The target was L-rhamnose mutarotase from Bacteria, an enzyme that interconverts the two anomers of the sugar L-rhamnose. The sequence used may be one domain of it.

Target sequence: MTKRYTMALDLKDDPTLIAEYEKFHQAVWPEIQKSIKDAGIEVMEIYRWENRLFMIMETTEDFSFEKKAAMDAANPKVREWEDLMWTYQQGLPGVPEGEKWQVMNKIFEL

The binder was a nanobody, a single antibody domain that usually reaches its target through three loops, CDR1, CDR2 and CDR3. Residues in both chains are numbered sequentially along the sequences shown, so binder numbers will not match the usual antibody schemes.

Starting design: QVQLQESGGGLVQPGGSLRLSCAASGTDFDKSAMGWYRQAPGKERELVASILPSGFTFYAESVEGRFTISRDNVKNTLYLQMNSLKPEDTAMYYCRDLKYLSWGQGTQVTVSS

The two are predicted to dock like this:
Amino acid sequence: MTKRYTMALDLKDDPTLIAEYEKFHQAVWPEIQKSIKDAGIEVMEIYRWENRLFMIMETTEDFSFEKKAAMDAANPKVREWEDLMWTYQQGLPGVPEGEKWQVMNKIFEL
Amino acid sequence: QVQLQESGGGLVQPGGSLRLSCAASGTDFDKSAMGWYRQAPGKERELVASILPSGFTFYAESVEGRFTISRDNVKNTLYLQMNSLKPEDTAMYYCRDLKYLSWGQGTQVTVSS
């Protein structure tokens, strides 16, 4: 069975930067796509409303955020991509500086 | 308050070169990602090149190999070396601080014979 995660993050509220962010996601670097798949992420979708982002991930059962973080820390291309993305992103209100995507809690299921 | 002042624009023939400069003040320049943008008449501003605090650079496909972005963190100055200029490069060029979302006033580059 797969695991599902939902996560939130903001973009800087600037139309030019938002458009650039979306353009980068039309051609995500092959090394980044590989790193995502290697971590056990089978589905990743990112949605935007105004400057708010919402991500859905579906993963293998053995996926863990700890293992992905270790893989990312050892991958220079992921570090470059994350630094580039941070140019466009900003943390949610109340989140400690430097923290990015926040895992959301499910509050209802039909 | 961040202030950005571009200079170095002008009229040049196809194949020529120009070097743009952007003097920054009121910012943590060495901690800001910086970008050059351009706007041709009737078009929206588009990213030309950017440089991260780490030194990583990114170029629009239309200018890659011809333009070089660089920065001098001592002088708080951003540069754009523009080589092999084409008529399509004609535009108002803007400097931008991407951390504080500030624009410069622009410098005109005109490439014509």

Structures and binding outcomes alike were computed here; nothing was measured in the laboratory.

The starting design sat across helical and loop residues of the target. From CDR3, Arg96 formed a salt bridge with the target's Asp14, Leu98 packed against Thr87 while its backbone hydrogen-bonded to Lys12, and Leu101 packed against Leu17. From CDR2, Leu52 lay on Asp83 and Leu84, Phe56 on Trp29 and Glu80, and Phe58 on Phe24. Two framework residues also took part: Tyr37 packed on Thr16 and Glu20 and hydrogen-bonded to Glu20, and Leu47 packed on Glu20.

Each step below was tried on the best design so far, called the current lead.

### Step 1: Leu101His

Swap in Leu101His and the binder was predicted to end up much weaker, so the current lead stayed as it was. Residue 101 is in CDR3, where the leucine packed on the target's Leu17. The model gave no trustworthy placement for the histidine, so its contacts cannot be described. A likely reason for the loss is polarity: histidine is a poorer partner than leucine for a greasy residue such as Leu17.

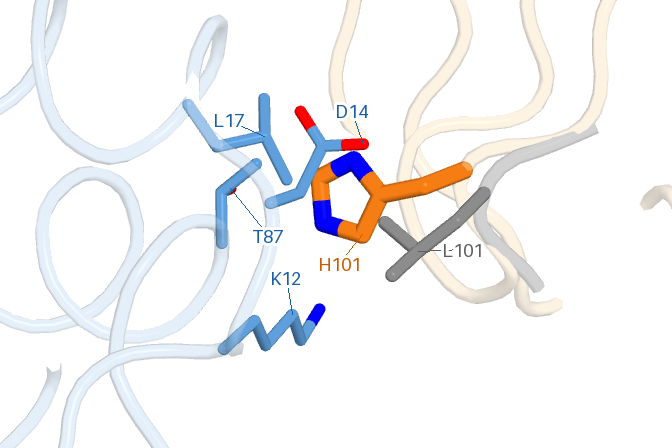
Leu101His laid onto the earlier design's pose, with the target's Lys12, Asp14, Leu17 and Thr87. Only one of the repeated predictions is pictured each time, with dashes for its possible hydrogen bonds; the text goes by what most predictions agree on, which may be fewer bonds.

### Step 2: Ala33Asn/Leu101Gly

Introduced into the current lead, Ala33Asn/Leu101Gly gave a predicted affinity that was badly compromised, and the pair was dropped. Ala33, in CDR1, had only grazed the target's Thr87, whereas Leu101 in CDR3 packed on Leu17. Neither replacement could be placed reliably. Glycine has no side chain with which to cover Leu17, which probably contributed, but the two substitutions came together and their shares cannot be separated.

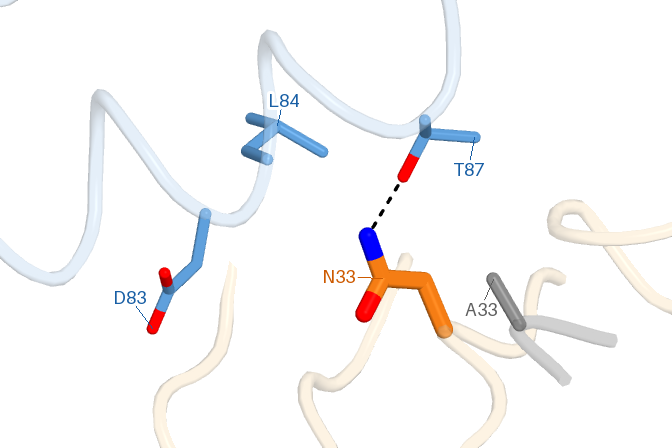
Close-up of Ala33Asn, with the target's Asp83, Leu84 and Thr87.

### Step 3: Phe58Tyr/Lys99Gly

Phe58Tyr/Lys99Gly was predicted to weaken binding, and the current lead was kept. Phe58, in CDR2, packed on the target's Phe24. Lys99, in CDR3, made only marginal contact with Lys12. Tyrosine keeps the aromatic ring of phenylalanine and adds a hydroxyl, while glycine removes the lysine side chain altogether. With no dependable model of the new contacts, the earlier ones do not explain the loss or show which substitution caused it.

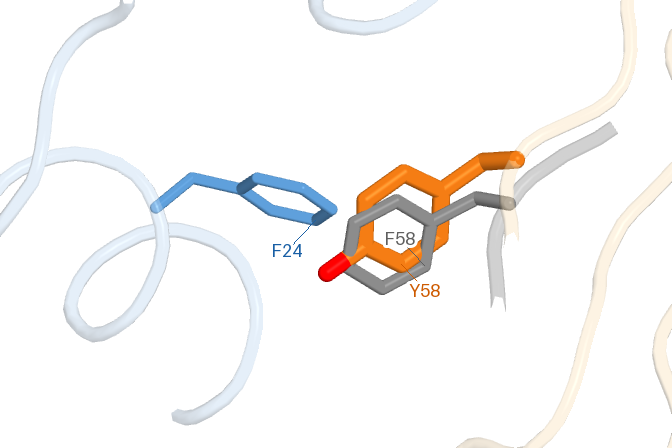
Close-up of Phe58Tyr, with the target's Phe24.

### Step 4: Arg96Gly

Against the current lead, Arg96Gly was predicted to leave the binder a far poorer one, and it was not carried forward. Arg96 is in CDR3, and its positive charge formed a salt bridge with the negatively charged Asp14 of the target. Glycine offers neither charge nor side chain, so that bridge could not form. Its loss is the probable reason, and because this substitution was made alone, the result belongs to position 96.

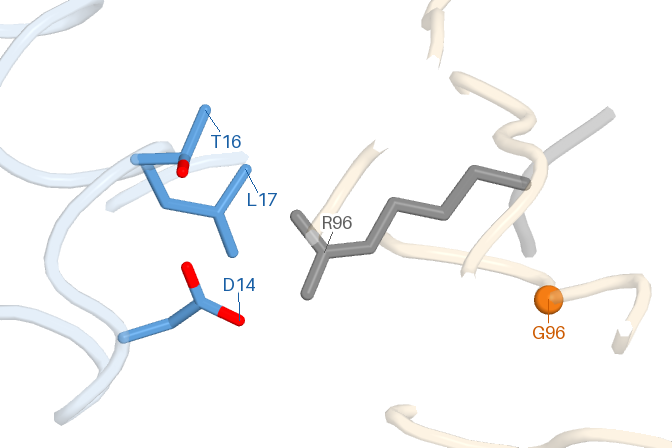
Close-up of Arg96Gly, with the target's Asp14, Thr16 and Leu17.

### Step 5: Leu98Met

With Leu98Met introduced, the predicted affinity of the binder for the target rose, and this design became the current lead. In CDR3, Leu98 had packed on the target's Thr87 while its backbone hydrogen-bonded to Lys12. Methionine kept both contacts and also packed on Tyr88. Its longer, flexible, greasy side chain probably helped it reach that extra aromatic surface. The substitution was made alone, so the gain can be assigned to it.

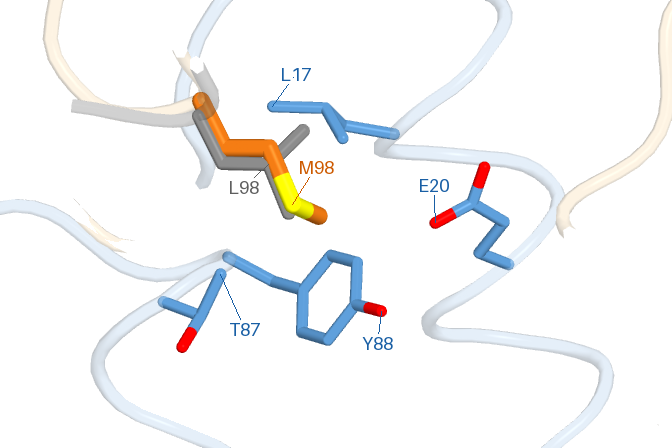
Close-up of Leu98Met, with the target's Leu17, Glu20, Thr87 and Tyr88.

### Step 6: Phe56Ile

The sequence containing Phe56Ile was predicted to bind the target with about the same tightness, and the current lead was retained. In CDR2, Phe56 had packed on the target's Trp29 and Glu80; isoleucine kept only Glu80. Nearby, the binder's Phe58 shifted its packing from Phe24 to Trp29 and Leu84. That shift may have made up for the smaller, non-aromatic side chain at 56, leaving the balance roughly even.

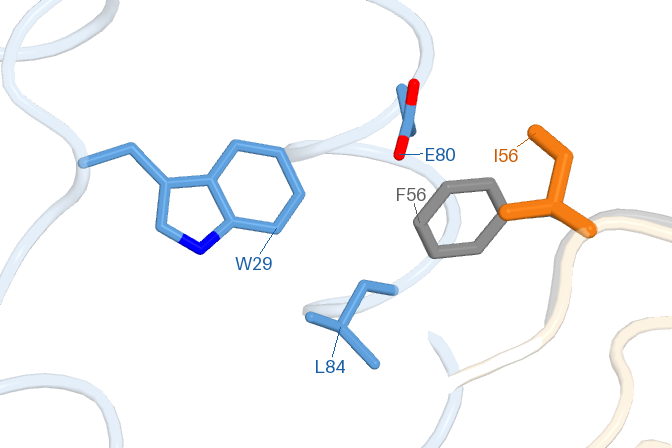
Close-up of Phe56Ile, with the target's Trp29, Glu80 and Leu84.

### Step 7: Ala33Thr/Phe58Gln

Swap in Ala33Thr/Phe58Gln and the binder was predicted to end up stronger, making this the new current lead. In CDR1, Ala33 had packed on the target's Thr87; threonine kept that packing and added a hydrogen bond to the same residue. In CDR2, Phe58 had packed on Phe24, and glutamine packed on both Phe24 and Leu84. Threonine's hydroxyl allows a hydrogen bond that alanine's side chain cannot make, which plausibly helped. Even so, the gain belongs to the pair, since neither substitution was tested alone.

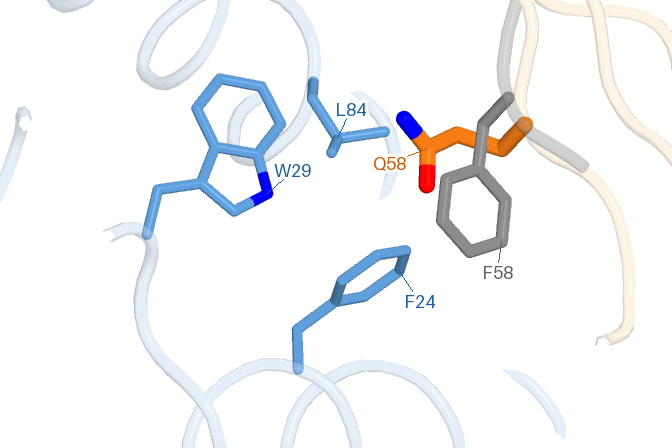
Close-up of Phe58Gln, with the target's Phe24, Trp29 and Leu84.

### Step 8: Arg96Lys/Lys99Asp

Introduced into the current lead, Arg96Lys/Lys99Asp gave a predicted affinity that was severely compromised, and the lead did not change. Both positions are in CDR3. Arg96 held the salt bridge to the target's Asp14, while Lys99 lay at the edge of contact with Lys12. Lysine retains a positive charge at 96, but aspartate reverses the charge at 99. The variant's pose was too uncertain to show whether the Asp14 bridge survived, and the contacts do not reveal which substitution did the damage.

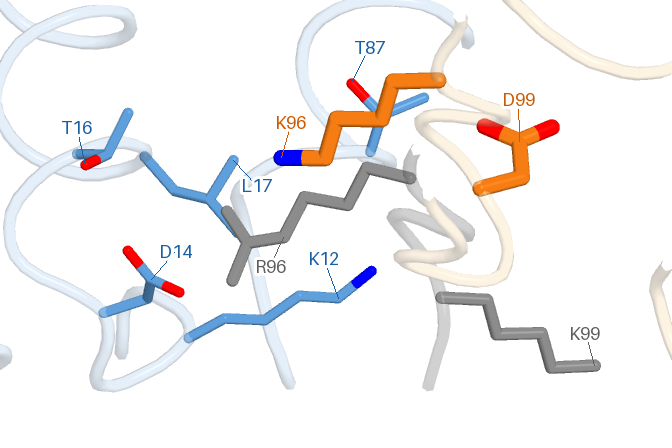
Close-up of Arg96Lys/Lys99Asp, with the target's Lys12, Asp14, Thr16, Leu17 and Thr87.

### Step 9: Leu52Arg/Arg96Asn

Leu52Arg/Arg96Asn was predicted to weaken binding greatly, so neither substitution was kept. Leu52, in CDR2, packed on the target's Asp83 and Leu84. Arg96, in CDR3, paired with Asp14. No reliable contacts were available for either new residue. Asparagine is uncharged and cannot replace the salt bridge to Asp14, a probable part of the loss. The effect of arginine at 52 could not be judged separately.

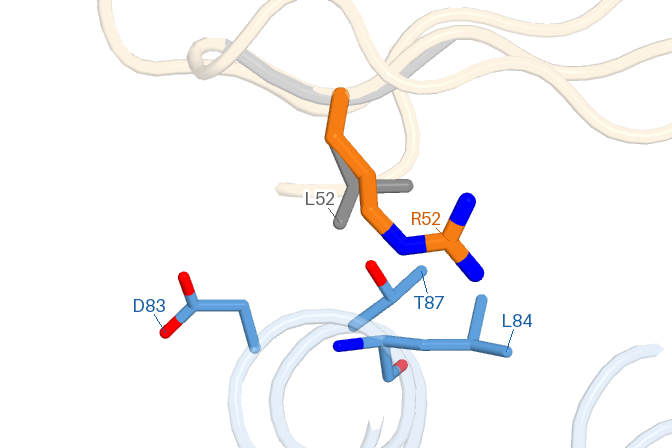
Leu52Arg laid onto the earlier design's pose, with the target's Asp83, Leu84 and Thr87.

### Step 10: Thr33Ser/Phe56Ile

Against the current lead, Thr33Ser/Phe56Ile was predicted to leave the binder essentially unchanged, and the existing lead was kept. In CDR1, serine preserved threonine's hydrogen bond to the target's Thr87 as well as the packing there. In CDR2, Phe56 had packed on Trp29 and Glu80, and isoleucine kept only the Glu80 contact. Serine's hydroxyl, the feature it shares with threonine, probably explains why the contacts at 33 survived.

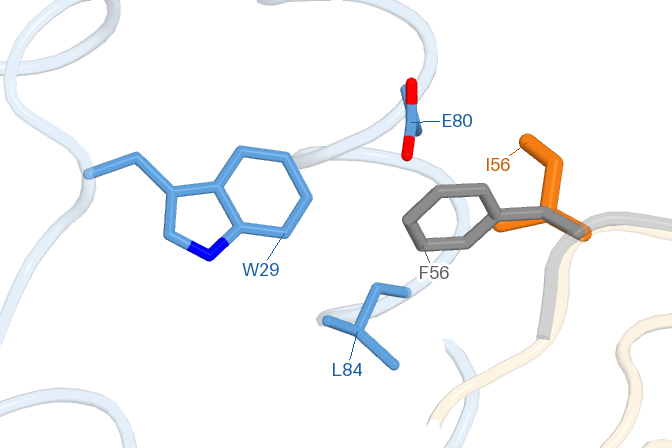
Close-up of Phe56Ile, with the target's Trp29, Glu80 and Leu84.

### Step 11: Gln58Tyr/Met98Val

With Gln58Tyr/Met98Val introduced, the predicted affinity of the binder for the target fell, and the current lead stood. In CDR2, Gln58 had packed on the target's Phe24 and Leu84; tyrosine kept only Phe24. In CDR3, Met98 had packed on Thr87 and Tyr88, with a backbone hydrogen bond to Lys12. Valine packed on Leu17 and Thr87 instead, and both the Tyr88 contact and the hydrogen bond disappeared. Valine's shorter side chain may account for the lost reach to Tyr88, though the overall drop belongs to the pair.

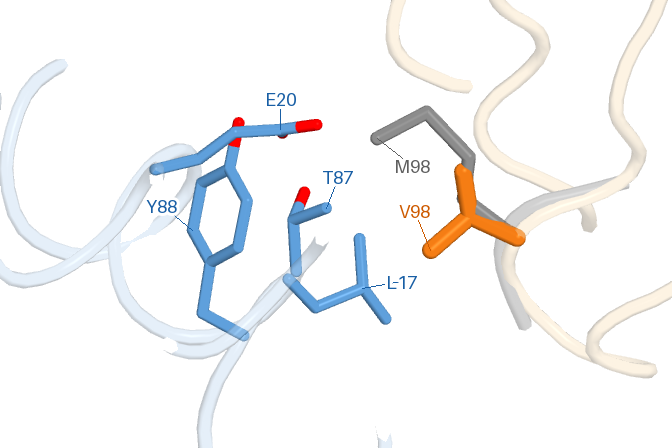
Close-up of Met98Val, with the target's Leu17, Glu20, Thr87 and Tyr88.

### Step 12: Leu52Arg/Arg96Trp

The sequence containing Leu52Arg/Arg96Trp was predicted to bind the target far more loosely, and it was set aside. In the current lead, Leu52 of CDR2 packed on the target's Asp83 and Leu84, and Arg96 of CDR3 formed the salt bridge with Asp14. The new side chains could not be located with confidence. Tryptophan is large and aromatic but carries no charge to pair with Asp14, which probably hurt. Arginine at 52 may also have contributed.

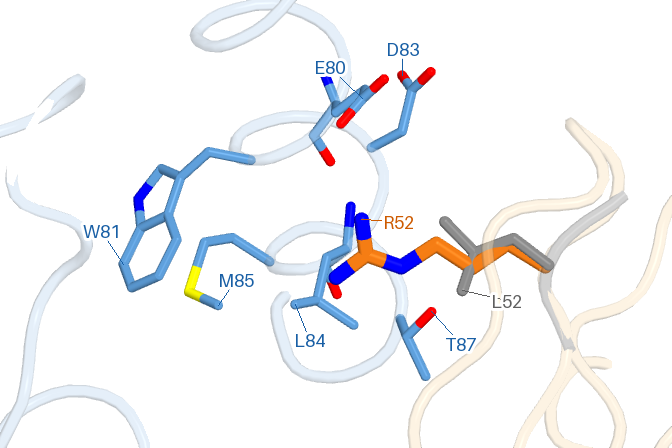
Leu52Arg laid onto the earlier design's pose, with the target's Glu80, Trp81, Asp83, Leu84, Met85 and Thr87.

### Step 13: Leu52Val/Phe56Tyr

Swap in Leu52Val/Phe56Tyr and the binder was predicted to end up stronger, so this design became the current lead. Both substitutions were in CDR2. Leu52 had packed on the target's Asp83 and Leu84, and the smaller valine kept only Asp83. Phe56 had packed on Trp29 and Glu80, while tyrosine packed on Glu80 and Asp83. The binder's Ser54, itself unchanged, gained a hydrogen bond to Asp83. Tyrosine's polar hydroxyl probably suited these acidic neighbors better than phenylalanine's plain ring, but the gain cannot be divided between the two substitutions.

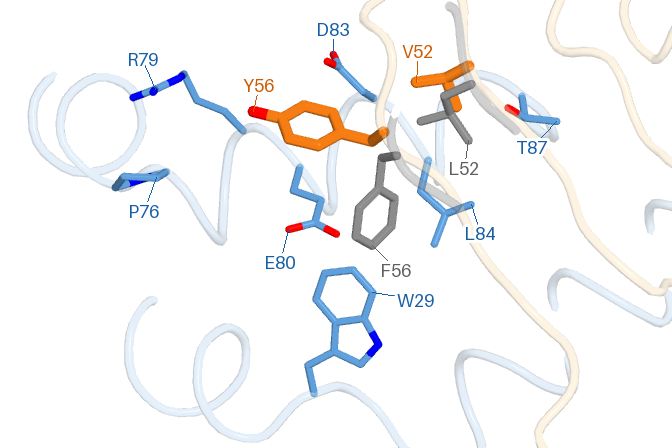
Close-up of Leu52Val/Phe56Tyr, with the target's Trp29, Pro76, Arg79, Glu80, Asp83, Leu84 and Thr87.

### Step 14: Asp30Ser/Ser32Asn

Introduced into the current lead, Asp30Ser/Ser32Asn gave a predicted affinity that was heavily compromised, and the lead was left as it was. Both residues are in CDR1, and neither had a steady contact with the target before or after the change. The differences appeared elsewhere: the binder's Tyr56 packed on Trp29 rather than Asp83, and Met98 lost its packing on Tyr88. These shifts accompany the loss, but the contacts do not show how the CDR1 substitutions would have caused them.

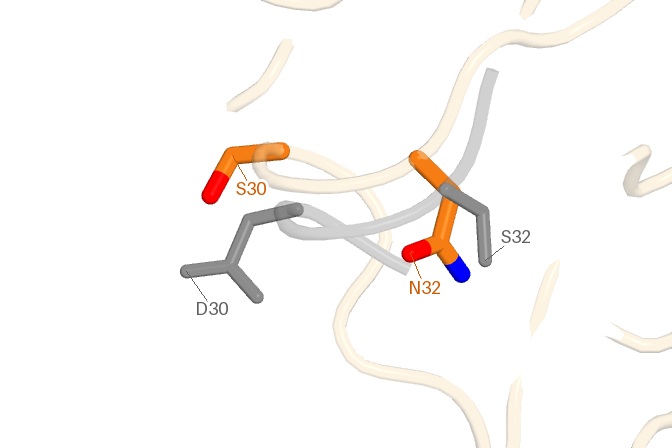
Close-up of Asp30Ser/Ser32Asn, with no target residue close enough to be drawn.

### Step 15: Thr33Val/Lys99Ile

Thr33Val/Lys99Ile was predicted to weaken binding substantially, and the current lead was retained. Thr33, in CDR1, hydrogen-bonded to the target's Thr87 and packed on it. Lys99, in CDR3, was only marginally in touch with Lys12. The modelled pose was too unsure to reveal what replaced these contacts. Valine is close to threonine in size but has no hydroxyl, so its side chain cannot make the hydrogen bond. That may explain part of the fall, with the share due to isoleucine at 99 unknown.

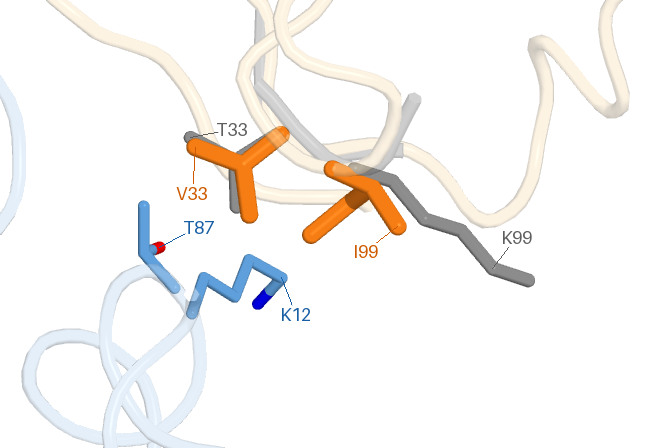
Thr33Val/Lys99Ile laid onto the earlier design's pose, with the target's Lys12 and Thr87.

### Step 16: Val52Gln

Against the current lead, Val52Gln was predicted to leave the binder a much poorer one, and valine was kept. In CDR2, Val52 packed on the target's Asp83. No dependable pose was obtained for glutamine. Its longer, polar side chain probably fitted poorly where a compact, greasy one had been. This substitution stood alone, so the loss can be traced to position 52.

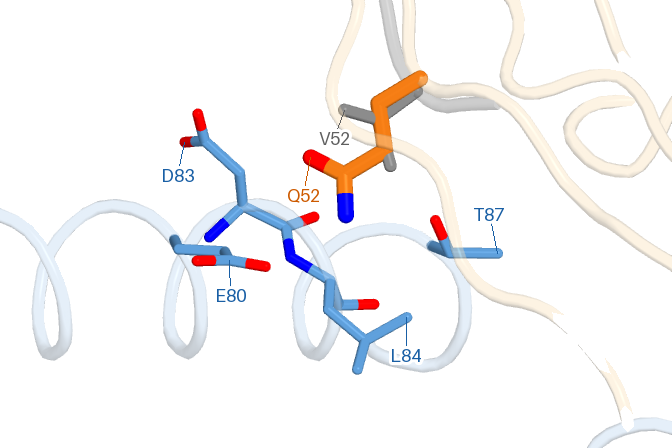
Val52Gln laid onto the earlier design's pose, with the target's Glu80, Asp83, Leu84 and Thr87.

### Step 17: Tyr56Asn/Arg96Glu

With Tyr56Asn/Arg96Glu introduced, the predicted affinity of the binder for the target fell sharply, and the current lead remained in place. Tyr56, in CDR2, packed on the target's Glu80 and Asp83, and Arg96, in CDR3, formed the salt bridge with Asp14. Neither new contact could be modelled securely. Glutamate puts a negative charge where a positive one had faced Asp14, so repulsion is a likely cause. What asparagine did at 56 remains unresolved.

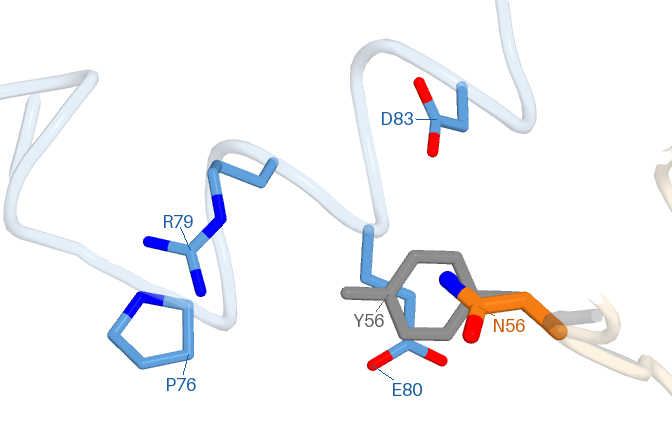
Tyr56Asn laid onto the earlier design's pose, with the target's Pro76, Arg79, Glu80 and Asp83.

### Step 18: Val52Leu/Met98Leu

The sequence containing Val52Leu/Met98Leu was predicted to bind the target much more loosely, and the current lead was not replaced. Both substitutions restored residues of the starting design. In CDR2, leucine at 52 packed on the target's Leu84 as well as Asp83. However, the binder's Ser54 lost its hydrogen bond to Asp83, and Tyr56 moved from Asp83 to Trp29. In CDR3, Met98 had packed on Thr87 and Tyr88; leucine kept Thr87, lost Tyr88 and made a backbone hydrogen bond to Lys12. Leucine's shorter reach may explain the missing Tyr88 contact, but the two effects cannot be separated.

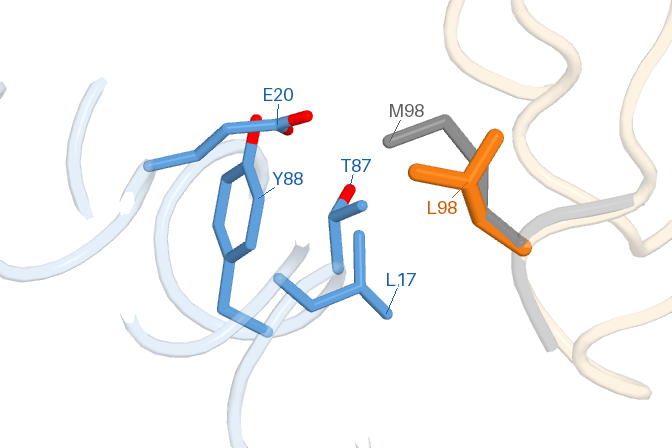
Close-up of Met98Leu, with the target's Leu17, Glu20, Thr87 and Tyr88.

### The final design

The best design was the one reached at step 13. It carried Ala33Thr, Leu52Val, Phe56Tyr, Phe58Gln and Leu98Met, and was predicted to bind far better than the starting design, with a confidently modelled interface.

Final design: QVQLQESGGGLVQPGGSLRLSCAASGTDFDKSTMGWYRQAPGKERELVASIVPSGYTQYAESVEGRFTISRDNVKNTLYLQMNSLKPEDTAMYYCRDMKYLSWGQGTQVTVSS

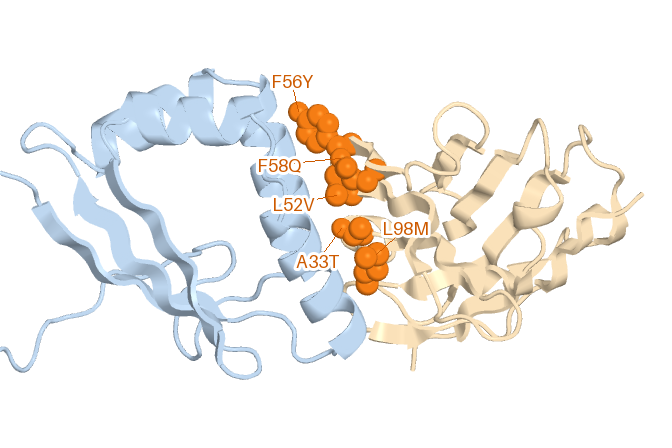
The whole final complex, with the target in pale blue, the binder in pale orange and the side chains that differ from the start as orange spheres.

### What this target wants from a binder

The predictions favored arginine at position 96, facing the target's Asp14. Glycine alone was much worse there, and asparagine, lysine, tryptophan and glutamate all appeared in much weaker pairs. A positive charge looks important, although lysine was never tested without a second change.

At 98, a long, greasy methionine was favored for packing on Thr87 and Tyr88. It improved on leucine when tested alone, while valine and a return to leucine both featured in weaker pairs. At 101, leucine suited the target's Leu17; histidine was much worse alone, and glycine was much worse in company.

Position 33 seemed to want a small side chain with a hydroxyl, able to hydrogen-bond to Thr87. Threonine came in with an improved pair, and serine held steady in another. Asparagine and valine belonged to much weaker pairs, so their own effects are less certain.

In CDR2, the predictions favored compact, greasy valine at 52 beside Asp83. Glutamine was clearly unfavorable, while arginine and leucine fared badly only in combinations. Tyrosine at 56 suited Glu80 and Asp83, and Ser54 added a hydrogen bond to Asp83. Position 56 did tolerate isoleucine in place of phenylalanine. Glutamine at 58, packing on Leu84, arrived with an improved pair, whereas tyrosine there appeared twice in weaker ones.

The framework contacts from Tyr37 and Leu47 to the Glu20 region were never varied, so keeping them is the cautious choice. Caution also applies to Asp30 and Ser32, whose joint replacement was costly even though neither touched the target, and to Lys99, which was replaced only in pairs that did worse. Above all, the predictions advise against removing or reversing the charge at 96, putting polar glutamine at 52, or giving up the greasy contact at 101.